# Mutating a minibinder against a Bacillales EF-Tu/IF-2/RF-3 family GTPase

The target is an EF-Tu/IF-2/RF-3 family GTPase from Bacillales, possibly a single domain of it.

Target sequence: IGLDQDDVVLASAKSNIGIEEILEKIVEVVPAPDGDPEAPLKALIFDSEYDTYRGVISSLRIVDGVVKAGDNIRMMATGKEFEVTEVGINTPTQLPVDELTVGDVGYIIASIKNVDDSRVGDTITLASRPAAEPLQ

Starting binder: DEPTEAERTAAQRLIRILDGDPSVDDDERERFRRALDIIFAGDDDYAKKVEAFYIILDLAGYPYRNLREAALRLLEAVREARAQ

The two are predicted to dock like this:
């Protein structure tokens, strides 16, 4: 396309404007009000992989609620339940965090022994306080 | 509430990367630019954009908290640095 290079310039001559724009974009992209952190957990599994040392690692997006290490989760497609041992984010290395809540993208490690139990497209909820319906 | 020392340090790191400070590693600068390309791209891949934001915060040396909250606190730190 015949667009010139100025179409991709993000920052003005003053670097502070560029930094503020980046941070404001985060606030714009991550929706604070769309999910309910007090609702039953609903999280979408969008990737799963097996790690030799860590076991099954499930990548998820939190729509409602909160998940922490120690929680018992339920895979809504199968009803199988697992204990979460770690939650975290990719930065790009894995960084453990205290919790994942509405709008977060991260990973969990749980007592899942078979990658087939962590299916892309499945919904994770809390076993003790389950969501009524899975994500579509 | 006032920015913490960690937030001020992270804000200064971001300023240095964008200003092209010679002390910033070429690899770090390239990772930053690639993350920005993802963030400002026209696609709507939410997870990809959020993970690009995590890269930005990692390069700033800012420990993870809620991503939206982190952005708000860093905005305050940047504004404080400008007011000095």
């Amino acid at each position: 396309i015949g667009l010139d290079q100025d179409d991709v310039v993000l920052a003005s001559a003053k670097s502070n404007i560029g930094i503020e724009e980046i941070l404001e974009k985060i606030v714009e992209v991550v929706p604070a009000p769309d999910g309910d952190p007090e609702a039953p957990l609903k999280a979408l599994i969008f990737d799963s992989e097996y790690d030799t040392y860590r076991g099954v690692i499930s990548s998820l997006r939190i729509v409602d609620g909160v998940v922490k290490a120690g929680d018992n989760i339920r895979m809504m497609a199968t009803g199988k339940e697992f204990e979460v041992t770690e939650v975290g984010i990719n930065t790009p290395t894995q960084l453990p965090v205290d919790e994942l809540t509405v709008g977060d993208v991260g990973y969990i490690i749980a007592s899942i022994k078979n990658v087939d139990d962590s299916r892309v497209g499945d919904t994770i909820t809390l076993a003790s306080r389950p969501a009524a319906e899975p994500l579509q | 509430d006032e920015p913490t020392e960690a937030e001020r340090t992270a804000a200064q790191r971001l300023i240095r990367i964008l200003d092209g400070d010679p002390s910033v590693d070429d690899d770090e600068r390239e990772r930053f630019r690639r993350a920005l390309d993802i963030i400002f791209a026209g696609d709507d891949d939410y997870a990809k954009k959020v993970e690009a934001f995590y890269i930005i915060l990692d390069l700033a040396g800012y420990p993870y908290r809620n991503l939206r909250e982190a952005a708000l606190r860093l905005l305050e730190a940047v504004r404080e640095a400008r007011a000095q």

Every structure and binding outcome here is computed rather than measured.

## 1. E51L+F53A

In the binder's third helix, E51 touches target V105, and F53 lies against target K25, I26 and V29. The predicted effect is favorable for binding, and this variant becomes the template.

The binder shifts: L51 meets target F46 and D47, A53 keeps only I26, and binder Y46 gains a hydrogen bond to target R61. Less bulk at 53 may permit the move, while leucine probably suits the aromatic F46. Neither mutation can be credited alone.

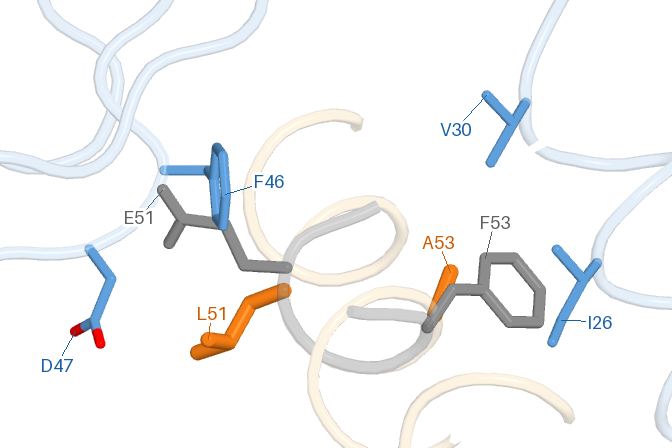
F53A and E51L near target I26, V30, F46 and D47, with the old binder laid onto the new pose (old side chains gray, new orange, target residues blue). These views use one predicted model apiece and draw its polar contacts as dashes; the text goes by what most predictions agree on, which may be fewer bonds.

## 2. R65L+L67I

Binder loop residue R65 forms a salt bridge with target D104, hydrogen-bonds to the E99 backbone and touches I89. Binder L67, in helix 4, rests on target V105. The variant is predicted to bind far less strongly than the template.

L65 keeps a backbone hydrogen bond with target V105, but its nonpolar side chain cannot replace arginine's polar links, a likely cost. I67 adds target V30 without rescuing the pair.

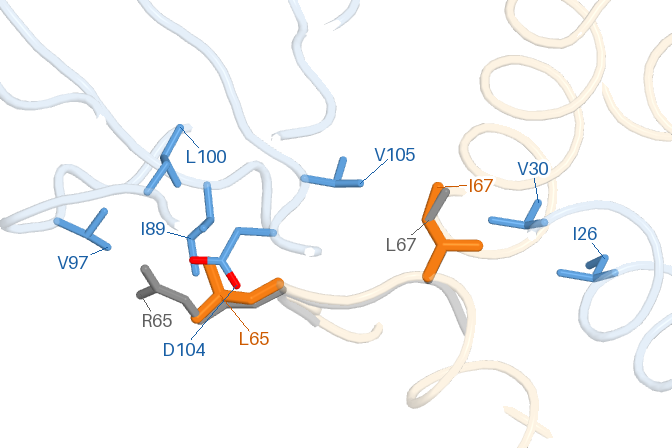
R65L and L67I among target I26, V30, I89, V97, L100, D104 and V105.

## 3. K49L+L67P

Binder K49, in helix 3, touches target V29, and binder L67 touches target V105. In a word, the prediction is worse.

Both replacements keep those partners, though binder V50 loses target R61. Proline offers less nonpolar surface and restricts the backbone, which may hurt, but K49L could also contribute.

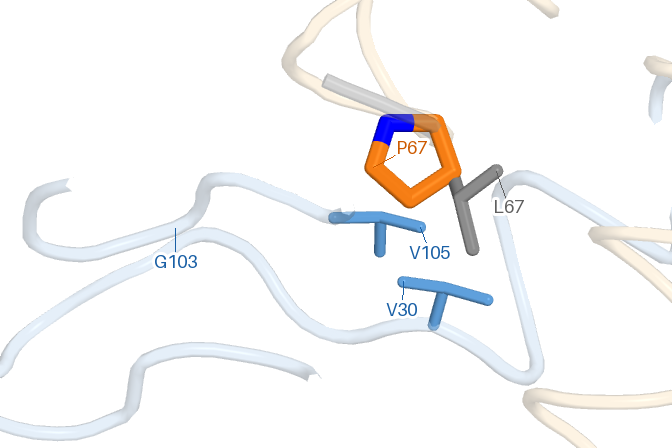
L67P beside target V30, G103 and V105.

## 4. L14I+L51E

Binder L14, in helix 1, contacts target I19, while binder L51 contacts target F46 and D47. With these mutations, the binder is expected to bind much less strongly.

E51 still reaches F46 but brings a negative charge close to D47, so repulsion is plausible. I14 retains I19, although binder L18 loses target G18.

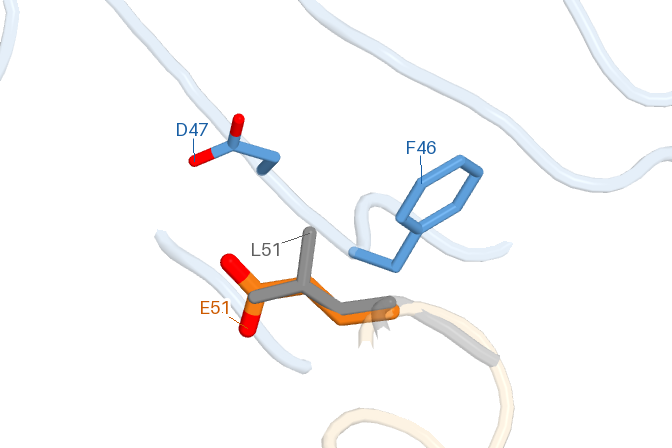
L51E beside target F46 and D47.

## 5. A53T+R82L

Binder A53 sits against target I26, and R82, at the end of helix 4, forms a salt bridge with target E20. The computed effect is unfavorable for binding.

T53 adds target V30, but binder I56 loses target I22, and L82 only grazes E20. Crowding at 53, the missing charge pair, or both could be responsible.

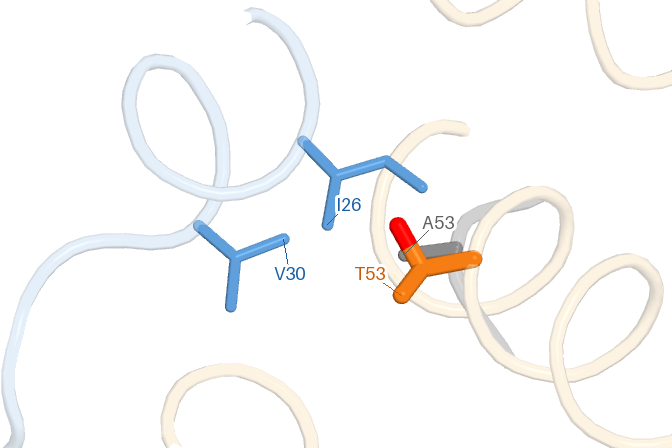
A53T beside target I26 and V30.

## 6. L67K+V78A

Binder L67 contacts target V105, and V78, farther along helix 4, covers target I19 and E20. Predicted binding is far weaker than the template's.

K67 puts a charge by the nonpolar V105, and A78 makes only faint contact. Binder Y46 also loses target L44 and its hydrogen bond to R61. Both mutations probably weaken hydrophobic packing.

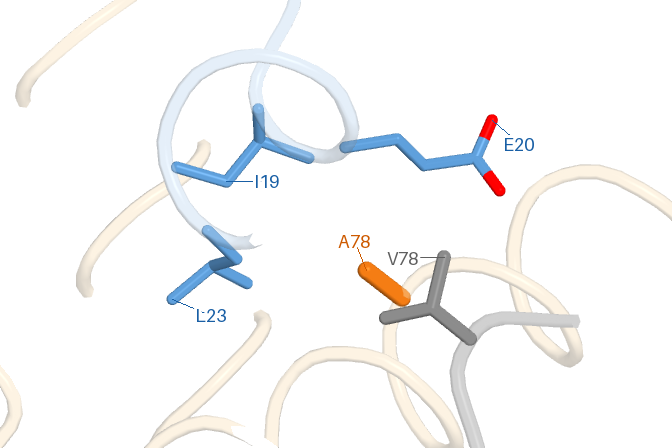
V78A near target I19, E20 and L23.

## 7. K49L+L51E

Binder K49 lies against target V29, and binder L51 against target F46 and D47. Summed up in a word, the predicted result is worse.

L49 keeps V29, while E51 again approaches the like-charged D47. The recurrence supports repulsion, although K49L also appeared in a weaker variant.

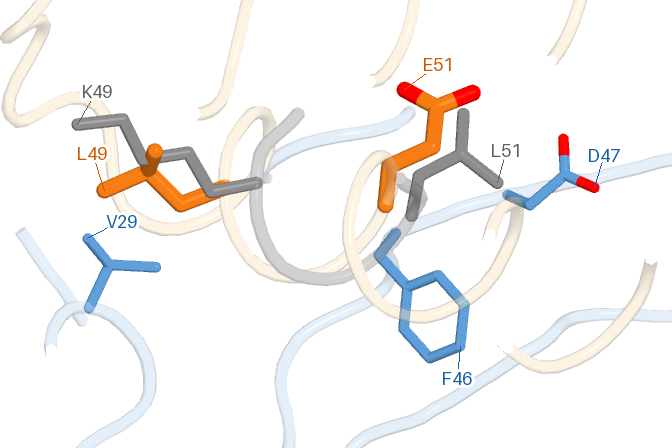
L51E and K49L with target V29, F46 and D47.

## 8. L14E+A71G

Binder L14 touches target I19, and A71, in helix 4, touches target I26. Mutated this way, the binder is expected to bind less strongly.

E14 sets a charge against the nonpolar I19, while G71 loses I26 and merely brushes target L23 and V27. Glycine also tends to destabilize helices, so either mutation could hurt.

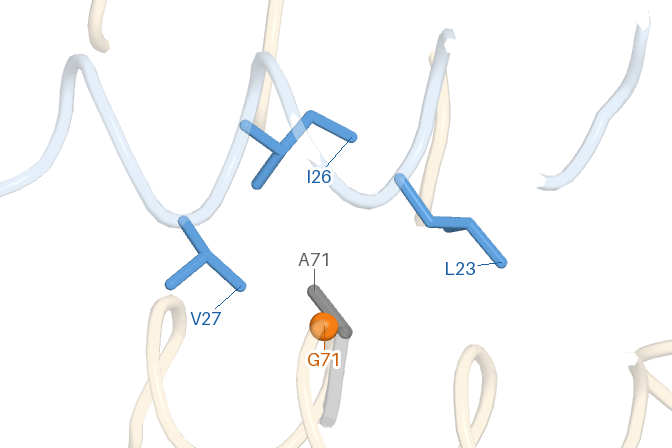
A71G near target L23, I26 and V27.

## 9. A47E+R79I

Binder A47, in helix 3, fits against target L44 and F46. R79, in helix 4, forms salt bridges with target E20 and E24. The modelled effect is strongly unfavorable.

E47 finds no stable partner, and I79 hardly reaches E20. The pair plausibly mismatches both surfaces, offering charge to a nonpolar patch and a hydrophobic side chain to an acidic one.

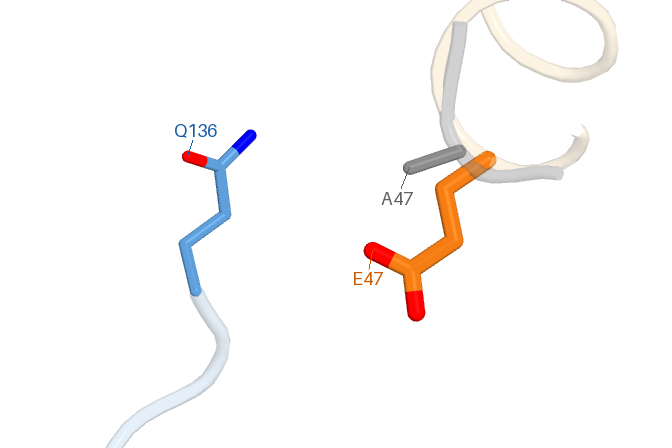
A47E with target Q136, the old binder laid onto the new pose.

## 10. P63I+R79Y

Binder loop residue P63 lightly contacts target T91, while binder R79 pairs with target E20 and E24. The variant is predicted to bind far more weakly than the template.

It cannot be placed reliably on the target, so contacts offer no explanation. Removing proline might loosen the loop, and tyrosine may suit the acidic patch poorly.

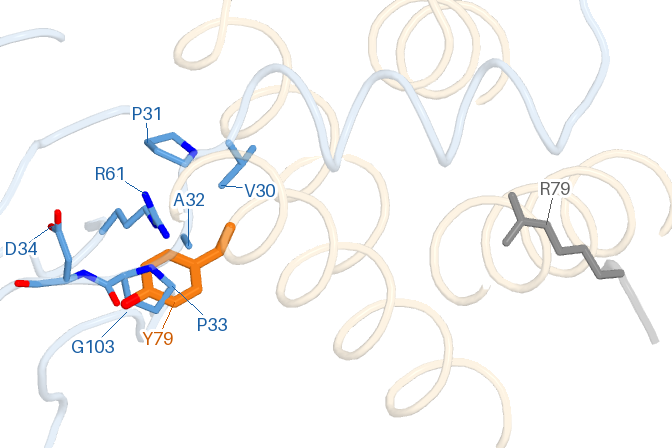
R79Y in the variant laid onto the earlier design's pose, with target V30, P31, A32, P33, D34, R61 and G103.

## 11. L14R+A53Q

Binder L14 rests on target I19, and binder A53 on target I26. The prediction, in brief, is much worse.

The pose is too uncertain to read contacts from. Both mutations put long polar side chains where the template meets isoleucines, which may disrupt the fit.

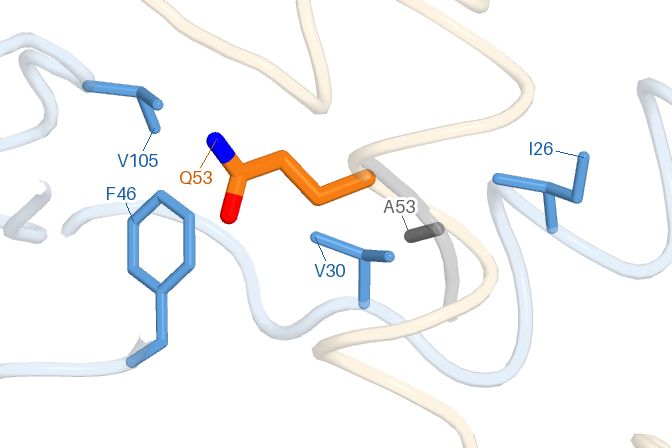
A53Q with target I26, V30, F46 and V105.

## 12. F40Y+K49R

Binder F40, in helix 2, contacts target I17, I22 and K25, and binder K49 contacts target V29. With these mutations, the binder is expected to bind more strongly, and the variant becomes the template.

R49 keeps V29 and adds a hydrogen bond to its backbone, while Y40 retains only K25. Arginine's reach may help, or tyrosine's hydroxyl may suit the interface edge, but their contributions are not separated.

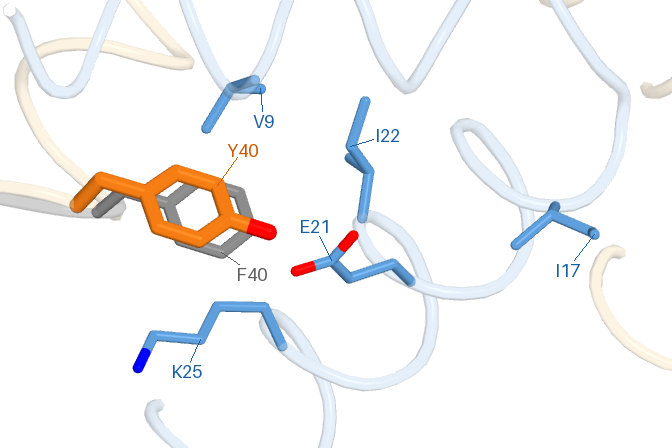
F40Y near target V9, I17, E21, I22 and K25.

## 13. L14M+A47K

Binder L14 touches target I19, and binder A47 now touches just target L44. The predicted effect is highly unfavorable for binding.

M14 adds target L23, and K47 reaches target Q136 and hydrogen-bonds to the G121 and L135 backbones. However, binder L18 loses target G18 and binder L51 loses target D47. The longer side chains may gain contacts at the expense of the surrounding fit.

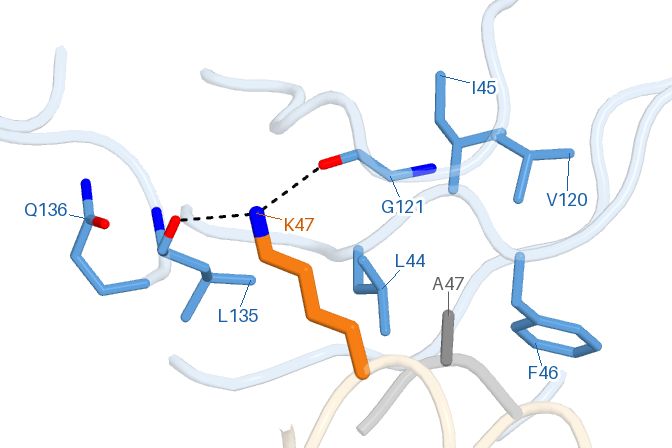
A47K among target L44, I45, F46, V120, G121, L135 and Q136.

## 14. R33L+A47I

Binder R33, in helix 2, has no lasting target contact, while binder A47 meets target L44. Computed binding is weaker than the template's.

L33 stays clear of the target, and I47 adds target G121. The contacts do not explain the decline. Position 47 may have little room, or R33 may support the binder's own fold.

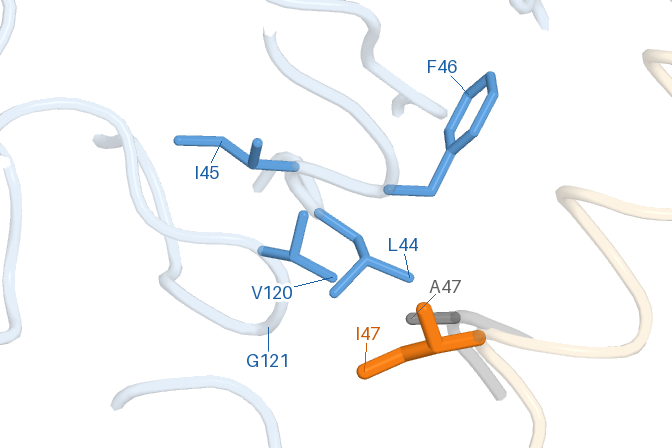
A47I among target L44, I45, F46, V120 and G121.

## 15. Y62L+R65S

In the binder's loop, Y62 skims target N90, while R65 engages target I89, E99, D104 and V105. Put briefly, the prediction is far worse.

L62 still skims N90. S65 hydrogen-bonds to D104 and keeps the V105 backbone link, but loses the salt bridge, E99 and I89. Together with variant 2, this suggests that arginine's length and charge matter.

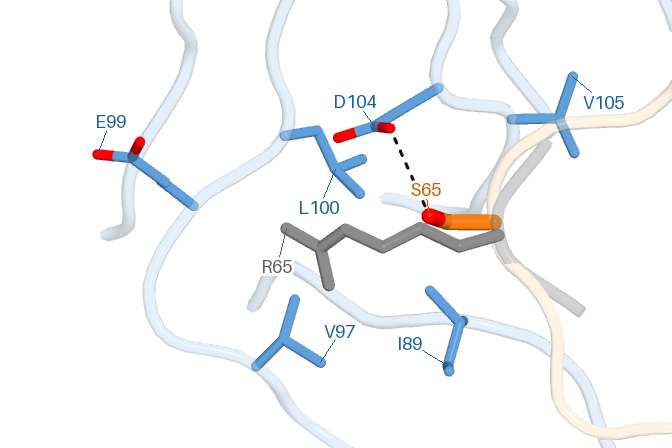
R65S among target I89, V97, E99, L100, D104 and V105.

## 16. A47F+L67K

Binder A47 contacts target L44, and binder L67 contacts target V105. So mutated, the binder is expected to bind much less strongly.

F47 adds target F46, but binder Y46 and V50 both lose target L44, and binder R49 loses its hydrogen bond to target V29. The ring may displace its neighbors, while K67 again brings charge to V105.

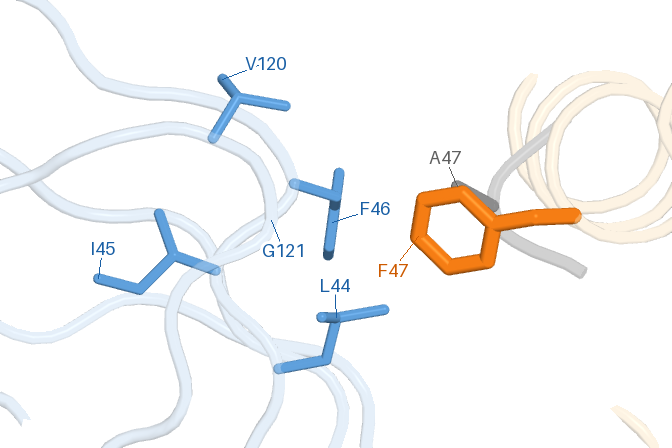
A47F among target L44, I45, F46, V120 and G121.

## 17. I56L+R79S

Binder I56, in helix 3, touches target I26, and binder R79 bridges target E20 and E24. The predicted effect is roughly neutral, and the template stays.

L56 keeps I26, and S79 has no steady partner. Binder L57 gains target I26, and binder L67 gains target V30. Either this packing offsets the lost salt bridges, or they contribute little.

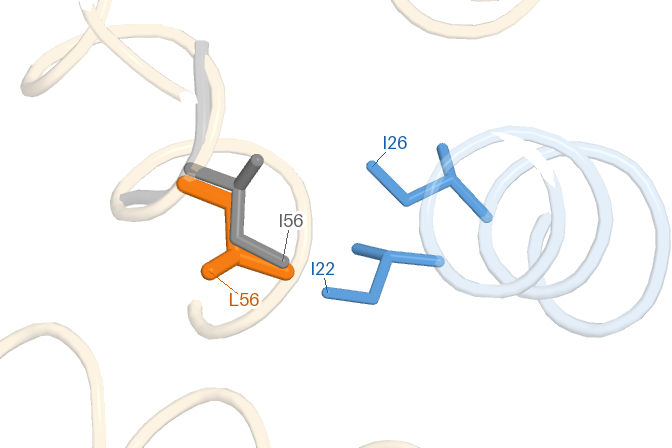
I56L beside target I22 and I26.

## 18. L14V+R79L

Binder L14 lies against target I19, and binder R79 pairs with target E20 and E24. The variant is predicted to bind far less strongly than the template.

V14 keeps I19 and L79 touches E20, but binder L18 loses target G18 and binder V78 loses target E20. Since serine was tolerated at 79, the missing charge may matter less than hydrophobic bulk there or the smaller residue at 14.

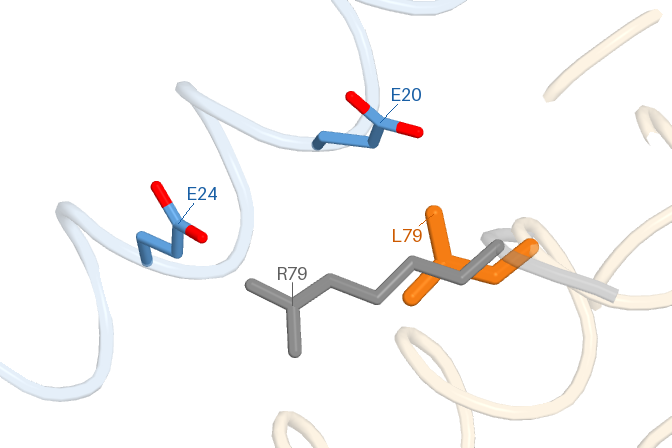
R79L beside target E20 and E24.

## 19. I15V+N66K

Binder I15, in helix 1, contacts target I19, and binder loop residue N66 only grazes target P33 and G103. In a word, the prediction is better, and this variant becomes the template.

V15 keeps I19, while K66 forms a salt bridge with target D104 and a hydrogen bond to the V102 backbone. These links are the likelier source of the gain, though I15V may contribute.

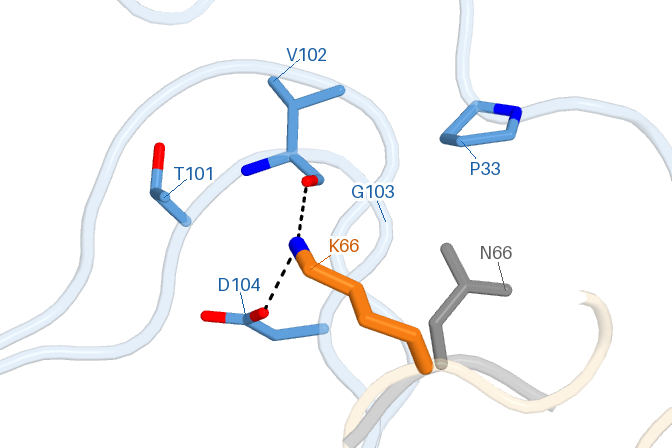
N66K near target P33, T101, V102, G103 and D104.

## What this target wants from a binder

The best design is variant 19, carrying I15V+F40Y+K49R+E51L+F53A+N66K. It has a confidently modelled interface and is predicted to bind far better than the starting binder.

Final binder: DEPTEAERTAAQRLVRILDGDPSVDDDERERFRRALDIIYAGDDDYAKRVLAAYIILDLAGYPYRKLREAALRLLEAVREARAQ

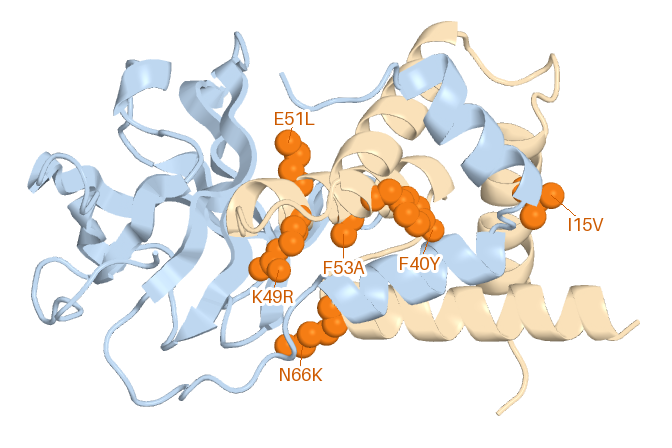
The final complex, target pale blue and binder pale orange, with side chains that differ from the start as orange spheres.

Mutations came in pairs, so preferences at single positions are inferences. The predictions favor nonpolar cover for the target helix bearing I19, I22, L23, I26 and V27, supplied by binder L14, V15, L18, L36, A53, I56, A71, L72, L74 and L75. Against target L44, F46 and V105, they favor binder Y46, V50, L51, Y54 and L67, with Y46 also hydrogen-bonding to target R61. Small alanines appear to suit binder positions 47 and 53.

They also favor long, positive side chains at binder 65 and 66, facing target D104 and the nearby backbone. Binder R68 hydrogen-bonds to the backbone of target V27 and V30, while Y40 and R49 meet target K25 and V29, although R49's hydrogen bond is absent from the final model. Binder R79 and R82 complement target E20 and E24, with R79 apparently replaceable by serine alongside I56L.

The predictions disfavor negative charge at binder 51, extra bulk at 47 or 53, large hydrophobic residues at 79 or 82, trimming of 71 or 78, and every replacement tried for L14, R65 and L67.